A nanobody against 7,8-dihydroneopterin aldolase

The nanobody covered a patch of lysine-rich β-strands, together with nearby loop residues that included both ends of the target chain. The target was 7,8-dihydroneopterin aldolase from a Bacteroidota bacterium. All structures and binding effects described here came from computation rather than experiment.

Target sequence: MVTIELEEIEFYAHHGCFDEERTIGTRFTVSLTIKARVDRAVDSDKLQDTIDYQQIVEITASEMKRPSNLLEHVAGRIASALMNSFPAIEKIKVKVSKMNPPLCCHTNKVSVCIQQSREKP

Starting nanobody: QVQLVETGGGSVQAGDSLTLSCAASERFEDIDGMGWYRQVPGKEREPVAALDLFFDTTNYADSVEGRFTISRDNAKNTMYLRMSSLKPEDTAVYYCAAALEFYRDGEFDYWGQGTQVTVSS

Modelled complex:
């Protein structure tokens, strides 16, 4: 098993319940922690024996383009899309952060972390 | 390949507290999950508490929730089970368990020798 981490991938997106969030958008980050069965790549040095990191980013970006009301929902979509696209993934953590959220208190960001494991067949 | 050594068992009275320890021969970074099981003679080994080390989450059997607490000390490679409000029904041999590569749904590959806990009325 190998752990793959993609930290703070930056996006501009329109997730949220308020009209301003849906229209104007704001900055988000996505962090991914992936436990995957790609041990062959350790020895083979072949791209086909690992999970292509560019494809991970492309799938994540595709999900971030479609707005959700809730950060939990977009994080869930990212987790499911990656798990479905890469059978080698056994466990994933997805953290979605919205920068400068429109809250009554001062905070730099709000984050949601979602966890998913592969189910037995 | 993983050796697990339980300590802290003994005889106590109902209502007392007791803490079990499980020292692992491997670093916790190399272990995906750990847990505590117990067995009454003539019965199947039953789950008590589990710790998913990838997600950093805990689960408890219904019979012990609120009374038992699982925890860990990464520097000592040691897991603990703090047992409070002990009942005679908690009398059993307690086993430490570990899963190296992939932990899910209480599935463990390695087991300790067990430590006896006896709770008198």
């Amino acid at each position: 098993m190998v752990t793959i981490e993609l930290e703070e991938i930056e996006f501009y997106a329109h997730h949220g319940c308020f009209d301003e969030e849906r229209t104007i958008g704001t900055r988000f980050t996505v962090s991914l922690t992936i436990k995957a069965r790609v041990d062959r790549a350790v020895d083979s040095d072949k791209l086909q024996d690992t999970i292509d990191y560019q494809q991970i980013v492309e799938i994540t970006a595709s999900e971030m383009k479609r707005p959700s009301n809730l950060l939990e929902h977009v994080a869930g979509r990212i987790a499911s899309a990656l798990m479905n696209s890469f059978p080698a993934i056994e466990k994933i953590k997805v953290k979605v952060s919205k920068m400068n959220p429109p809250l009554c208190c001062h905070t730099n960001k709000v984050s949601v972390c979602i966890q998913q494991s592969r189910e037995k067949p | 390949q993983v050796q697990l050594v339980e300590t802290g068992g003994g005889s106590v009275q109902a209502g007392d507290s007791l803490t079990l320890s499980c020292a692992a021969s491997e670093r916790f970074e190399d272990i995906d999950g750990m847990g505590w099981y117990r067995q009454v003679p003539g019965k199947e080994r039953e789950p008590v508490a589990a710790l998913d080390l990838f997600f950093d989450t805990t689960n408890y059997a219904d019979s012990v929730e609120g009374r038992f607490t699982i925890s860990r000390d990464n520097a000592k490679n040691t897991m603990y089970l703090r047992m409070s409000s002990l009942k005679p029904e908690d009398t059993a041999v307690y086993y430490c368990a570990a899963a190296l590569e992939f932990y899910r749904d209480g599935e463990f590959d390695y087991w300790g020798q067990g430590t006896q806990v006896t709770v008198s009325s």

Residues were numbered sequentially along each chain, without an antibody numbering scheme. In the starting model, the binder's Asp32 in CDR1 formed salt bridges with target Lys35 and Lys91. From CDR2, Asp52 also paired with Lys91, while Phe54 and Phe55 lay across the strands. In CDR3, Phe102 rested on target Glu90 and Lys91, Tyr103 made a backbone hydrogen bond to Lys91, and Arg104 and Glu107 met target Lys120.

The first design combined D32E and Y103R, and it underperformed the starting design in silico. It had no reliable pose, so its contacts were unknown. Glutamate kept the charge of binder Asp32 but was longer, which may have misaligned the salt bridges to target Lys35 and Lys91. Arginine at 103 also added a positive charge near Lys91.

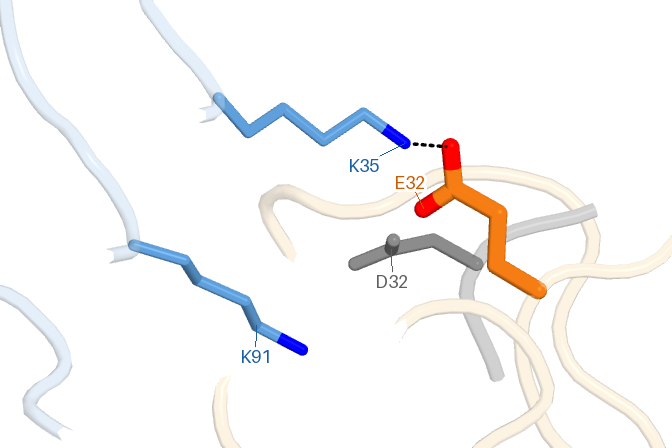
D32E is shown with target Lys35 and Lys91, with the old side chain gray, the new one orange and target residues blue. Throughout, dashed lines are the polar contacts of just the one model drawn; some don't hold up in repeat predictions, and the text doesn't count them.

With F54L and Y103V, predicted binding was reduced. The binder's Phe54 had lain against target Thr33, Lys35, Lys91 and Lys93, whose long lysine stems offered a nonpolar surface for a flat ring. Leucine may have covered it less well, and valine may have altered the backbone that bonded to Lys91, but the complex was too uncertain to tell.

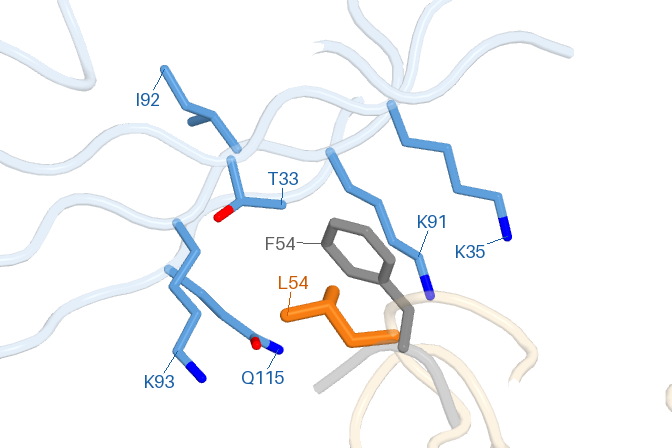
F54L is shown with target Thr33, Lys35, Lys91 and Lys93.

D52N together with F54Q was predicted to impair binding. Asparagine lacked the charge for binder Asp52's salt bridge to target Lys91, and glutamine put a flexible polar group in place of the neighboring ring. Either could have explained the lack of a dependable binding position.

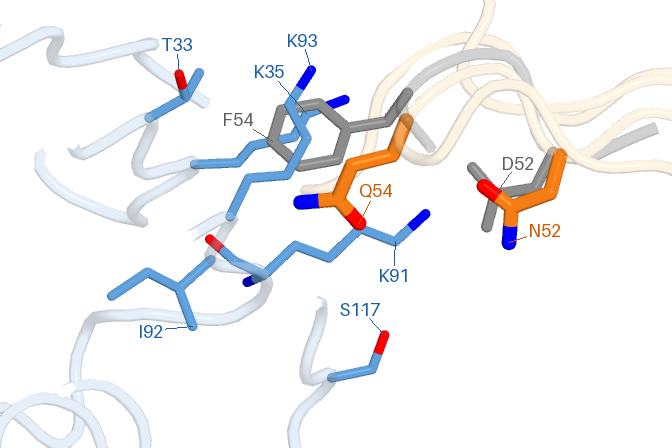
D52N and F54Q are laid onto the earlier pose, near target Lys35, Lys91 and Lys93.

The design carrying F54Y and R104N underperformed in silico and could not be placed with confidence. Tyrosine kept the ring at binder position 54, though its hydroxyl may have fitted poorly against the strands. Asparagine removed Arg104's like-charge encounter with target Lys120, but was also shorter than the side chain that had leaned on it.

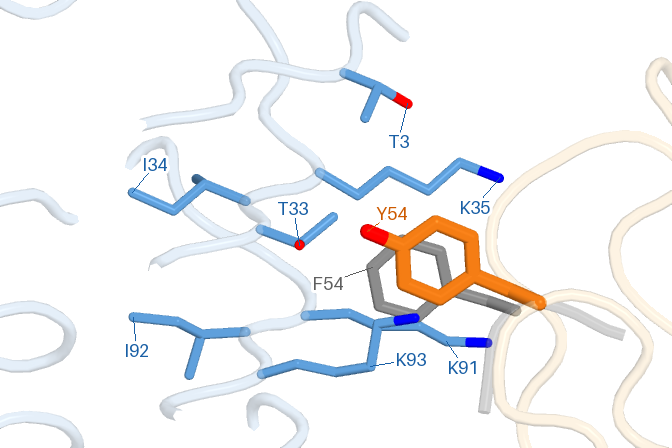
F54Y is laid onto the earlier pose, near target Thr33, Lys35, Lys91 and Lys93.

After T57I and F102D, predicted binding was essentially unchanged, and the starting design was retained. Binder position 57 only grazed target Gln115 with either side chain. Asp102 gave up the phenylalanine's packing on Glu90 and Lys91 and sat close to Glu90's like charge. Elsewhere, binder Phe54 gained a backbone hydrogen bond to target Lys93, while Asp52 lost its salt bridge. Gains and losses may have balanced, and a ring at 102 seemed dispensable.

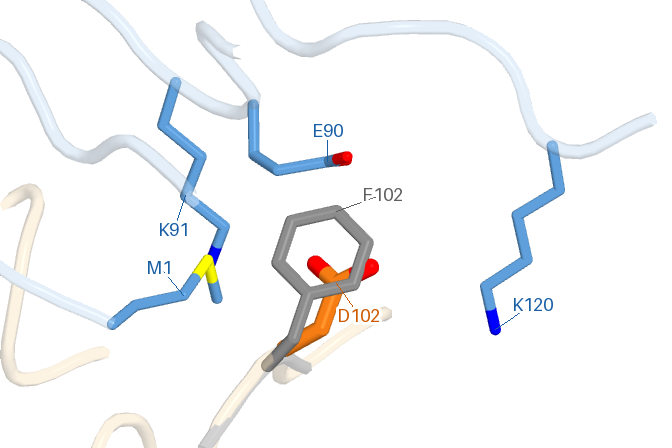
F102D is shown with target Met1, Glu90, Lys91 and Lys120.

Pairing F102D with R104S reduced predicted binding and left no credible pose. The binder lost the bulky side chains that had rested on target Glu90, Lys91 and Lys120. Since Asp102 had been tolerated in the preceding design, suspicion fell on serine at 104, or on shrinking both residues together.

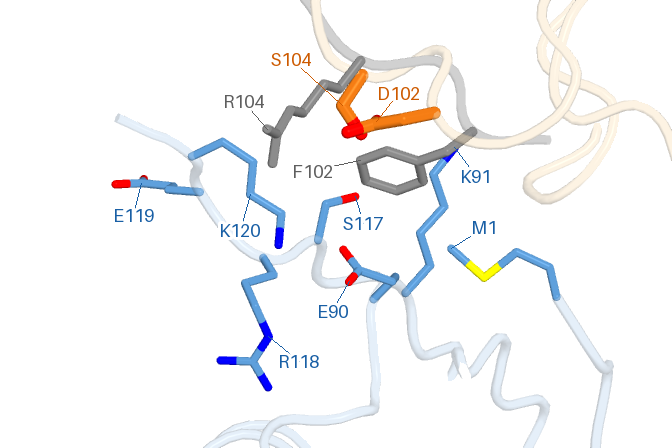
F102D and R104S are shown with target Glu90, Lys91 and Lys120.

F54K and E107S were also predicted to impair binding. Binder position 54 now carried a positive charge where the ring had lain among target lysines, and serine could not replace Glu107's salt bridge to Lys120. Both edits probably worsened the charge match, though no trustworthy complex emerged to show it.

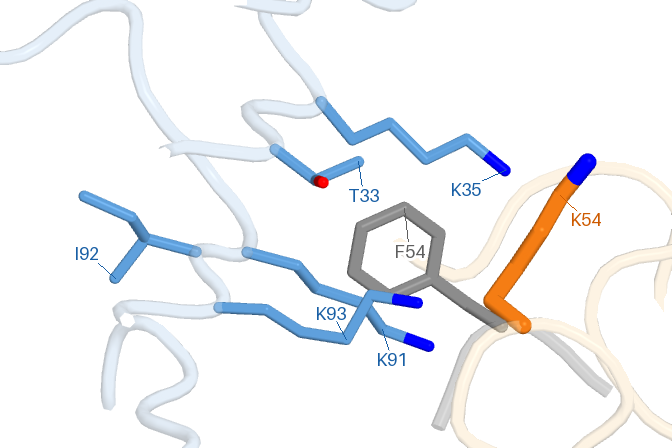
F54K is laid onto the earlier pose, near target Lys35, Lys91 and Lys93.

The design with F102V and R104Y outperformed the starting design in silico by a wide margin and became the best design so far. Binder Val102 packed against target Met1 and Glu90, whereas phenylalanine had touched Glu90 and Lys91. Tyr104 still lay on Lys120, now without an opposing positive charge. Binder Phe54 also gained a backbone hydrogen bond to Lys93, and Glu107 added packing on Lys120. A compact residue beside a large, uncharged ring plausibly seated CDR3 better, although the two edits' shares could not be separated.

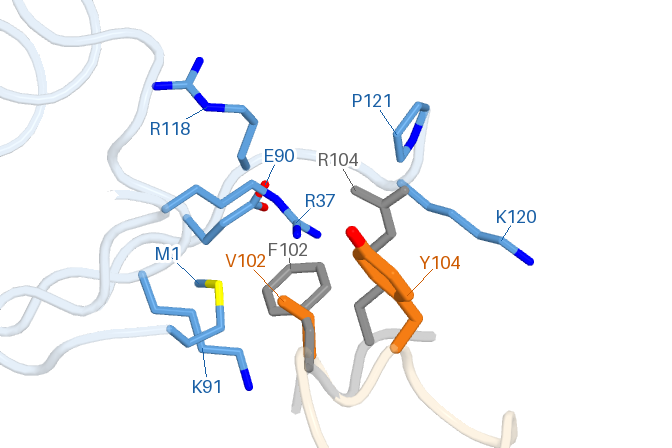
F102V and R104Y are shown with target Met1, Glu90, Lys91 and Lys120.

Adding F54Q and E101I to that design sharply reduced predicted binding, and the pose became unreliable. Binder Phe54 had spanned target Thr33, Lys35 and Lys91 through Lys93. Glu101 had made a backbone hydrogen bond to Lys35 and a salt bridge to Arg37. Isoleucine could not form that salt bridge, and glutamine probably supplied less packing than the ring.

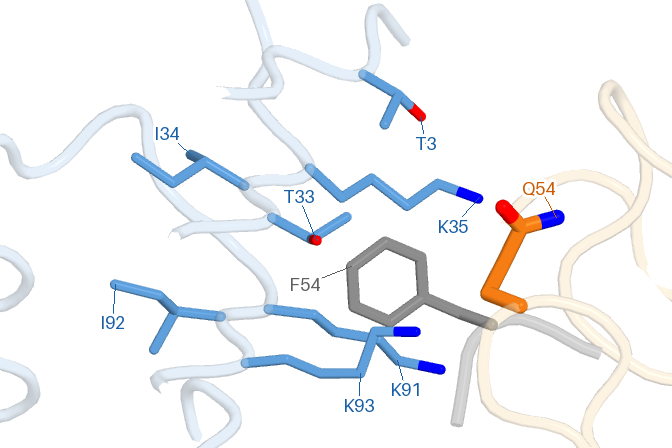
F54Q is laid onto the earlier pose, near target Thr33, Lys35, Lys91, Ile92 and Lys93.

With L53F and E107F, predicted binding was improved, and both edits were carried forward in the new best design so far. Binder position 53 had no lasting target contact before or after. Phe107 kept the packing on target Lys120 but gave up the salt bridge, so that charge pair was not required. Binder Tyr104 gained a hydrogen bond to Arg37 and contact with Pro121. The new ring at 107 may have helped settle CDR3 against the target's tail, but an indirect effect of Phe53 remained possible.

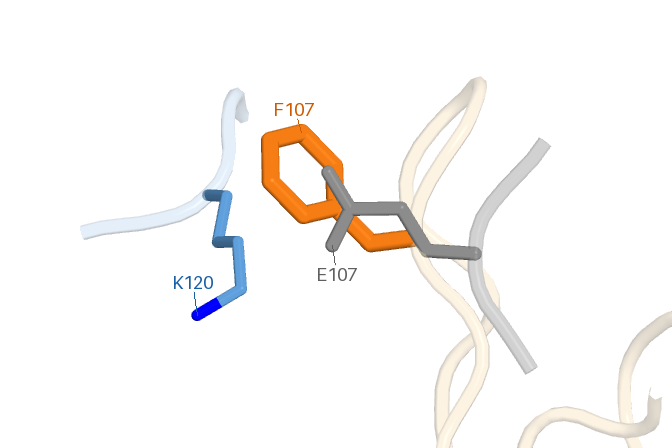
E107F is shown with target Lys120.

V102F and Y104R, which restored the starting residues at both positions, were predicted to impair binding severely. No convincing pose remained. Binder Val102 had touched target Met1 and Glu90, while Tyr104 had hydrogen-bonded to Arg37 and Glu90 and packed on Glu90, Glu119, Lys120 and Pro121. The reversal showed that the model still depended on this pair with Phe53 and Phe107 present.

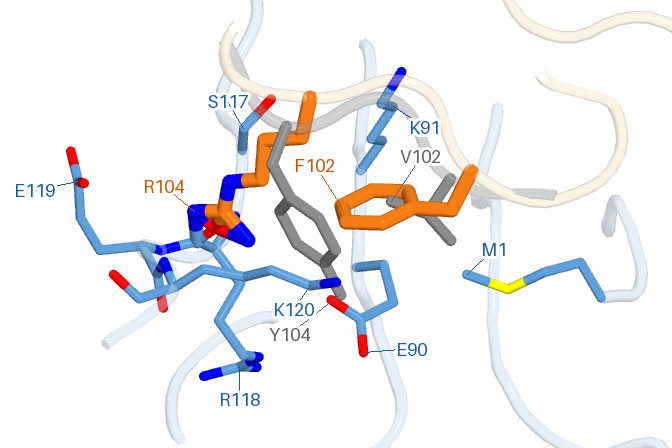
V102F and Y104R are shown with target Met1, Glu90, Lys91 and Lys120.

The combination of V102K and Y104E greatly underperformed the best design so far in silico. Binder Lys102 left target Met1 but packed on Glu90 and Lys91, formed a salt bridge with Glu90 and hydrogen-bonded to the Arg118 backbone. Glu104, however, only brushed Lys120 despite their opposite charges. Binder Phe55 lost its backbone hydrogen bond to Gln115, and Phe107 came off Lys120. The new polar contacts apparently could not repay the lost packing.

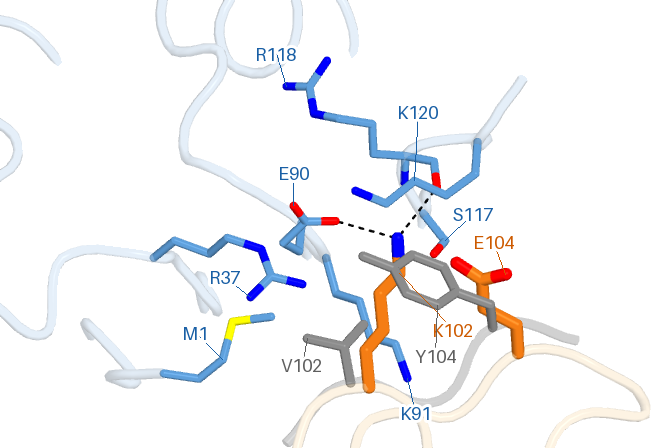
V102K and Y104E are shown with target Glu90, Lys91, Arg118 and Lys120.

Predicted binding fell steeply with D32T and Y104F, and the binder had no well-defined position. Threonine could not make Asp32's salt bridges to target Lys35 and Lys91. Phenylalanine kept the ring at 104 but lacked the hydroxyl for hydrogen bonding to Arg37 and Glu90. With both removed at once, the value of the hydroxyl alone stayed open.

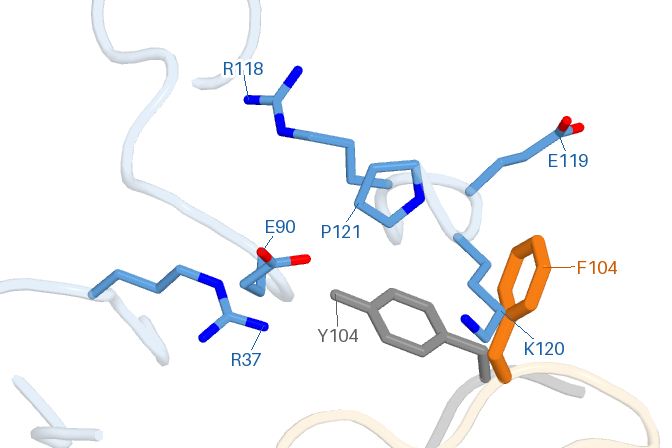
Y104F is laid onto the earlier pose, near target Arg37, Glu90, Lys120 and Pro121.

F54Y with V102I was predicted to impair binding greatly, although the edits added only a hydroxyl and one carbon. Binder Phe54 on the strands and Val102 against target Met1 and Glu90 may have had little room to spare. Tyrosine at 54 had now been part of a setback twice, but without a dependable pose the contacts offered no explanation.

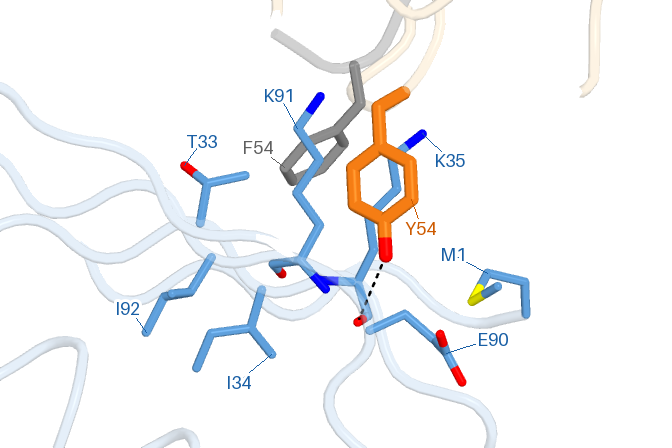
F54Y is shown with target Thr33, Lys35, Glu90 and Lys91.

The design bearing F55V and T57I underperformed heavily in silico. Binder Phe55 had packed on target Lys91, Lys93, Gln115 and Ser117 and made a backbone hydrogen bond to Gln115. Valine reached only Lys93 and Gln115, and the hydrogen bond was gone. Ile57 again just grazed Gln115 and had earlier been part of a neutral result, making the lost ring the likelier cause.

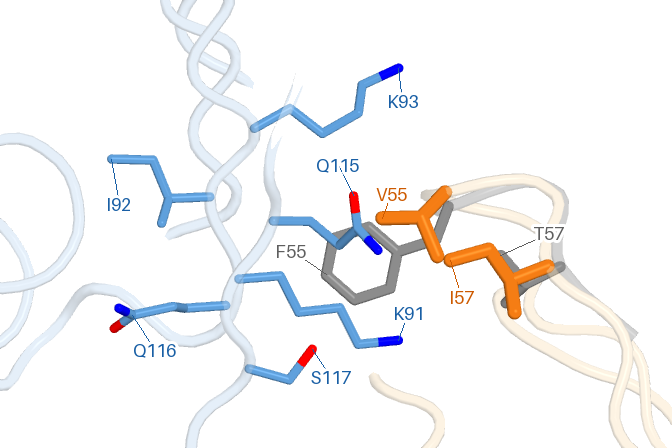
F55V and T57I are shown with target Lys91, Lys93, Gln115 and Ser117.

With E101F and Y104I, predicted binding was much reduced and the placement was uncertain. Binder Glu101 had touched target Met1 and made a backbone hydrogen bond to Lys35, an arrangement a bulky ring may have disturbed. Isoleucine at 104 had neither tyrosine's flat face for the target's tail nor its hydroxyl for Arg37 and Glu90.

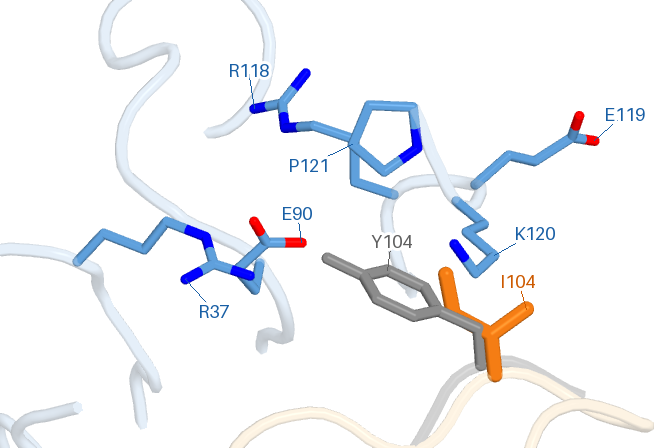
Y104I is laid onto the earlier pose, near target Arg37, Glu90, Lys120 and Pro121.

V102D and Y104R were predicted to impair binding by a large margin. Binder Asp102 kept contact with target Met1 and formed a salt bridge with Arg37, but sat near the like-charged Glu90. Arg104 paired with Glu90 and touched Lys120, but brought its positive charge close to both Lys91 and Lys120. Binder Phe55 also lost contact with Ser117, and Phe107 with Lys120. On this surface of mixed charges, each new attraction seemed to come with a repulsion.

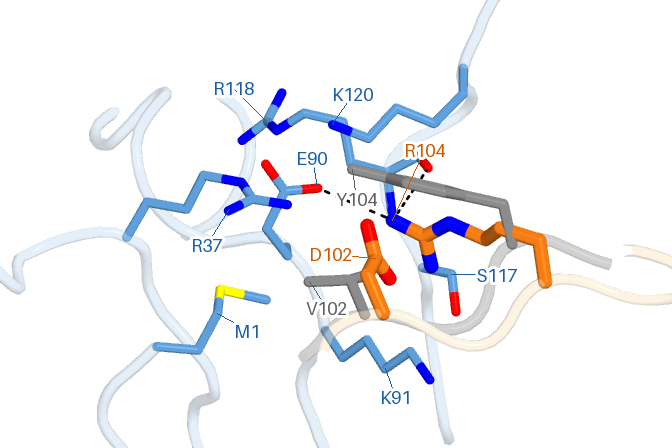
V102D and Y104R are shown with target Arg37, Glu90, Lys91 and Lys120.

The best design overall carried L53F, F102V, R104Y and E107F. It far outperformed the starting design in silico, and its modelled interface was moderately confident.

Final nanobody: QVQLVETGGGSVQAGDSLTLSCAASERFEDIDGMGWYRQVPGKEREPVAALDFFFDTTNYADSVEGRFTISRDNAKNTMYLRMSSLKPEDTAVYYCAAALEVYYDGFFDYWGQGTQVTVSS

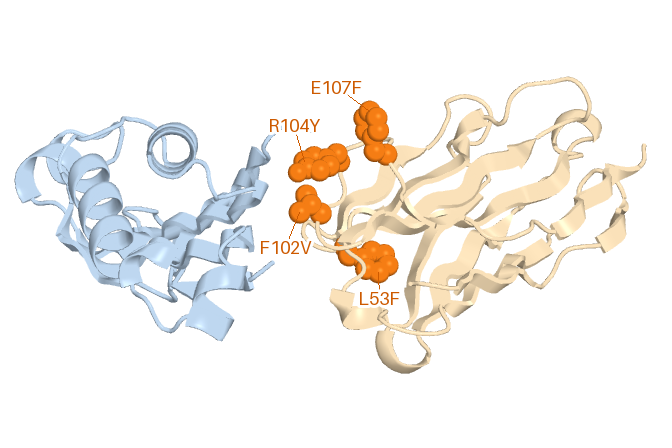
The final complex is shown with the target pale blue, the binder pale orange and the side chains that differ from the start as orange spheres.

On the target's strands, the predictions favored acidic binder residues facing the lysine charges and aromatic rings lying along their stems. Asp32 paired with Lys35 and Lys91, Asp52 paired with Lys91, and Phe54 and Phe55 covered the surface from Thr33 to Ser117. Backbone hydrogen bonds from binder positions 54, 55, 101 and 103 tied the loops to target Lys93, Gln115, Lys35 and Lys91, respectively. Around Glu90 and the chain ends, the predictions favored uncharged side chains: a compact valine at 102 against Met1, a tyrosine at 104 bonding to Arg37 and Glu90 while covering the tail, and a phenylalanine at 107 on Lys120.

The predictions argued against replacing Phe54, even with tyrosine, against shrinking Phe55, and against giving up Asp32 or Asp52. They also disfavored adding positive charge near the lysines or trading the Val102 and Tyr104 pair for charged residues, even when new salt bridges formed. Every design changed two positions together, so these single-residue preferences remained inferences.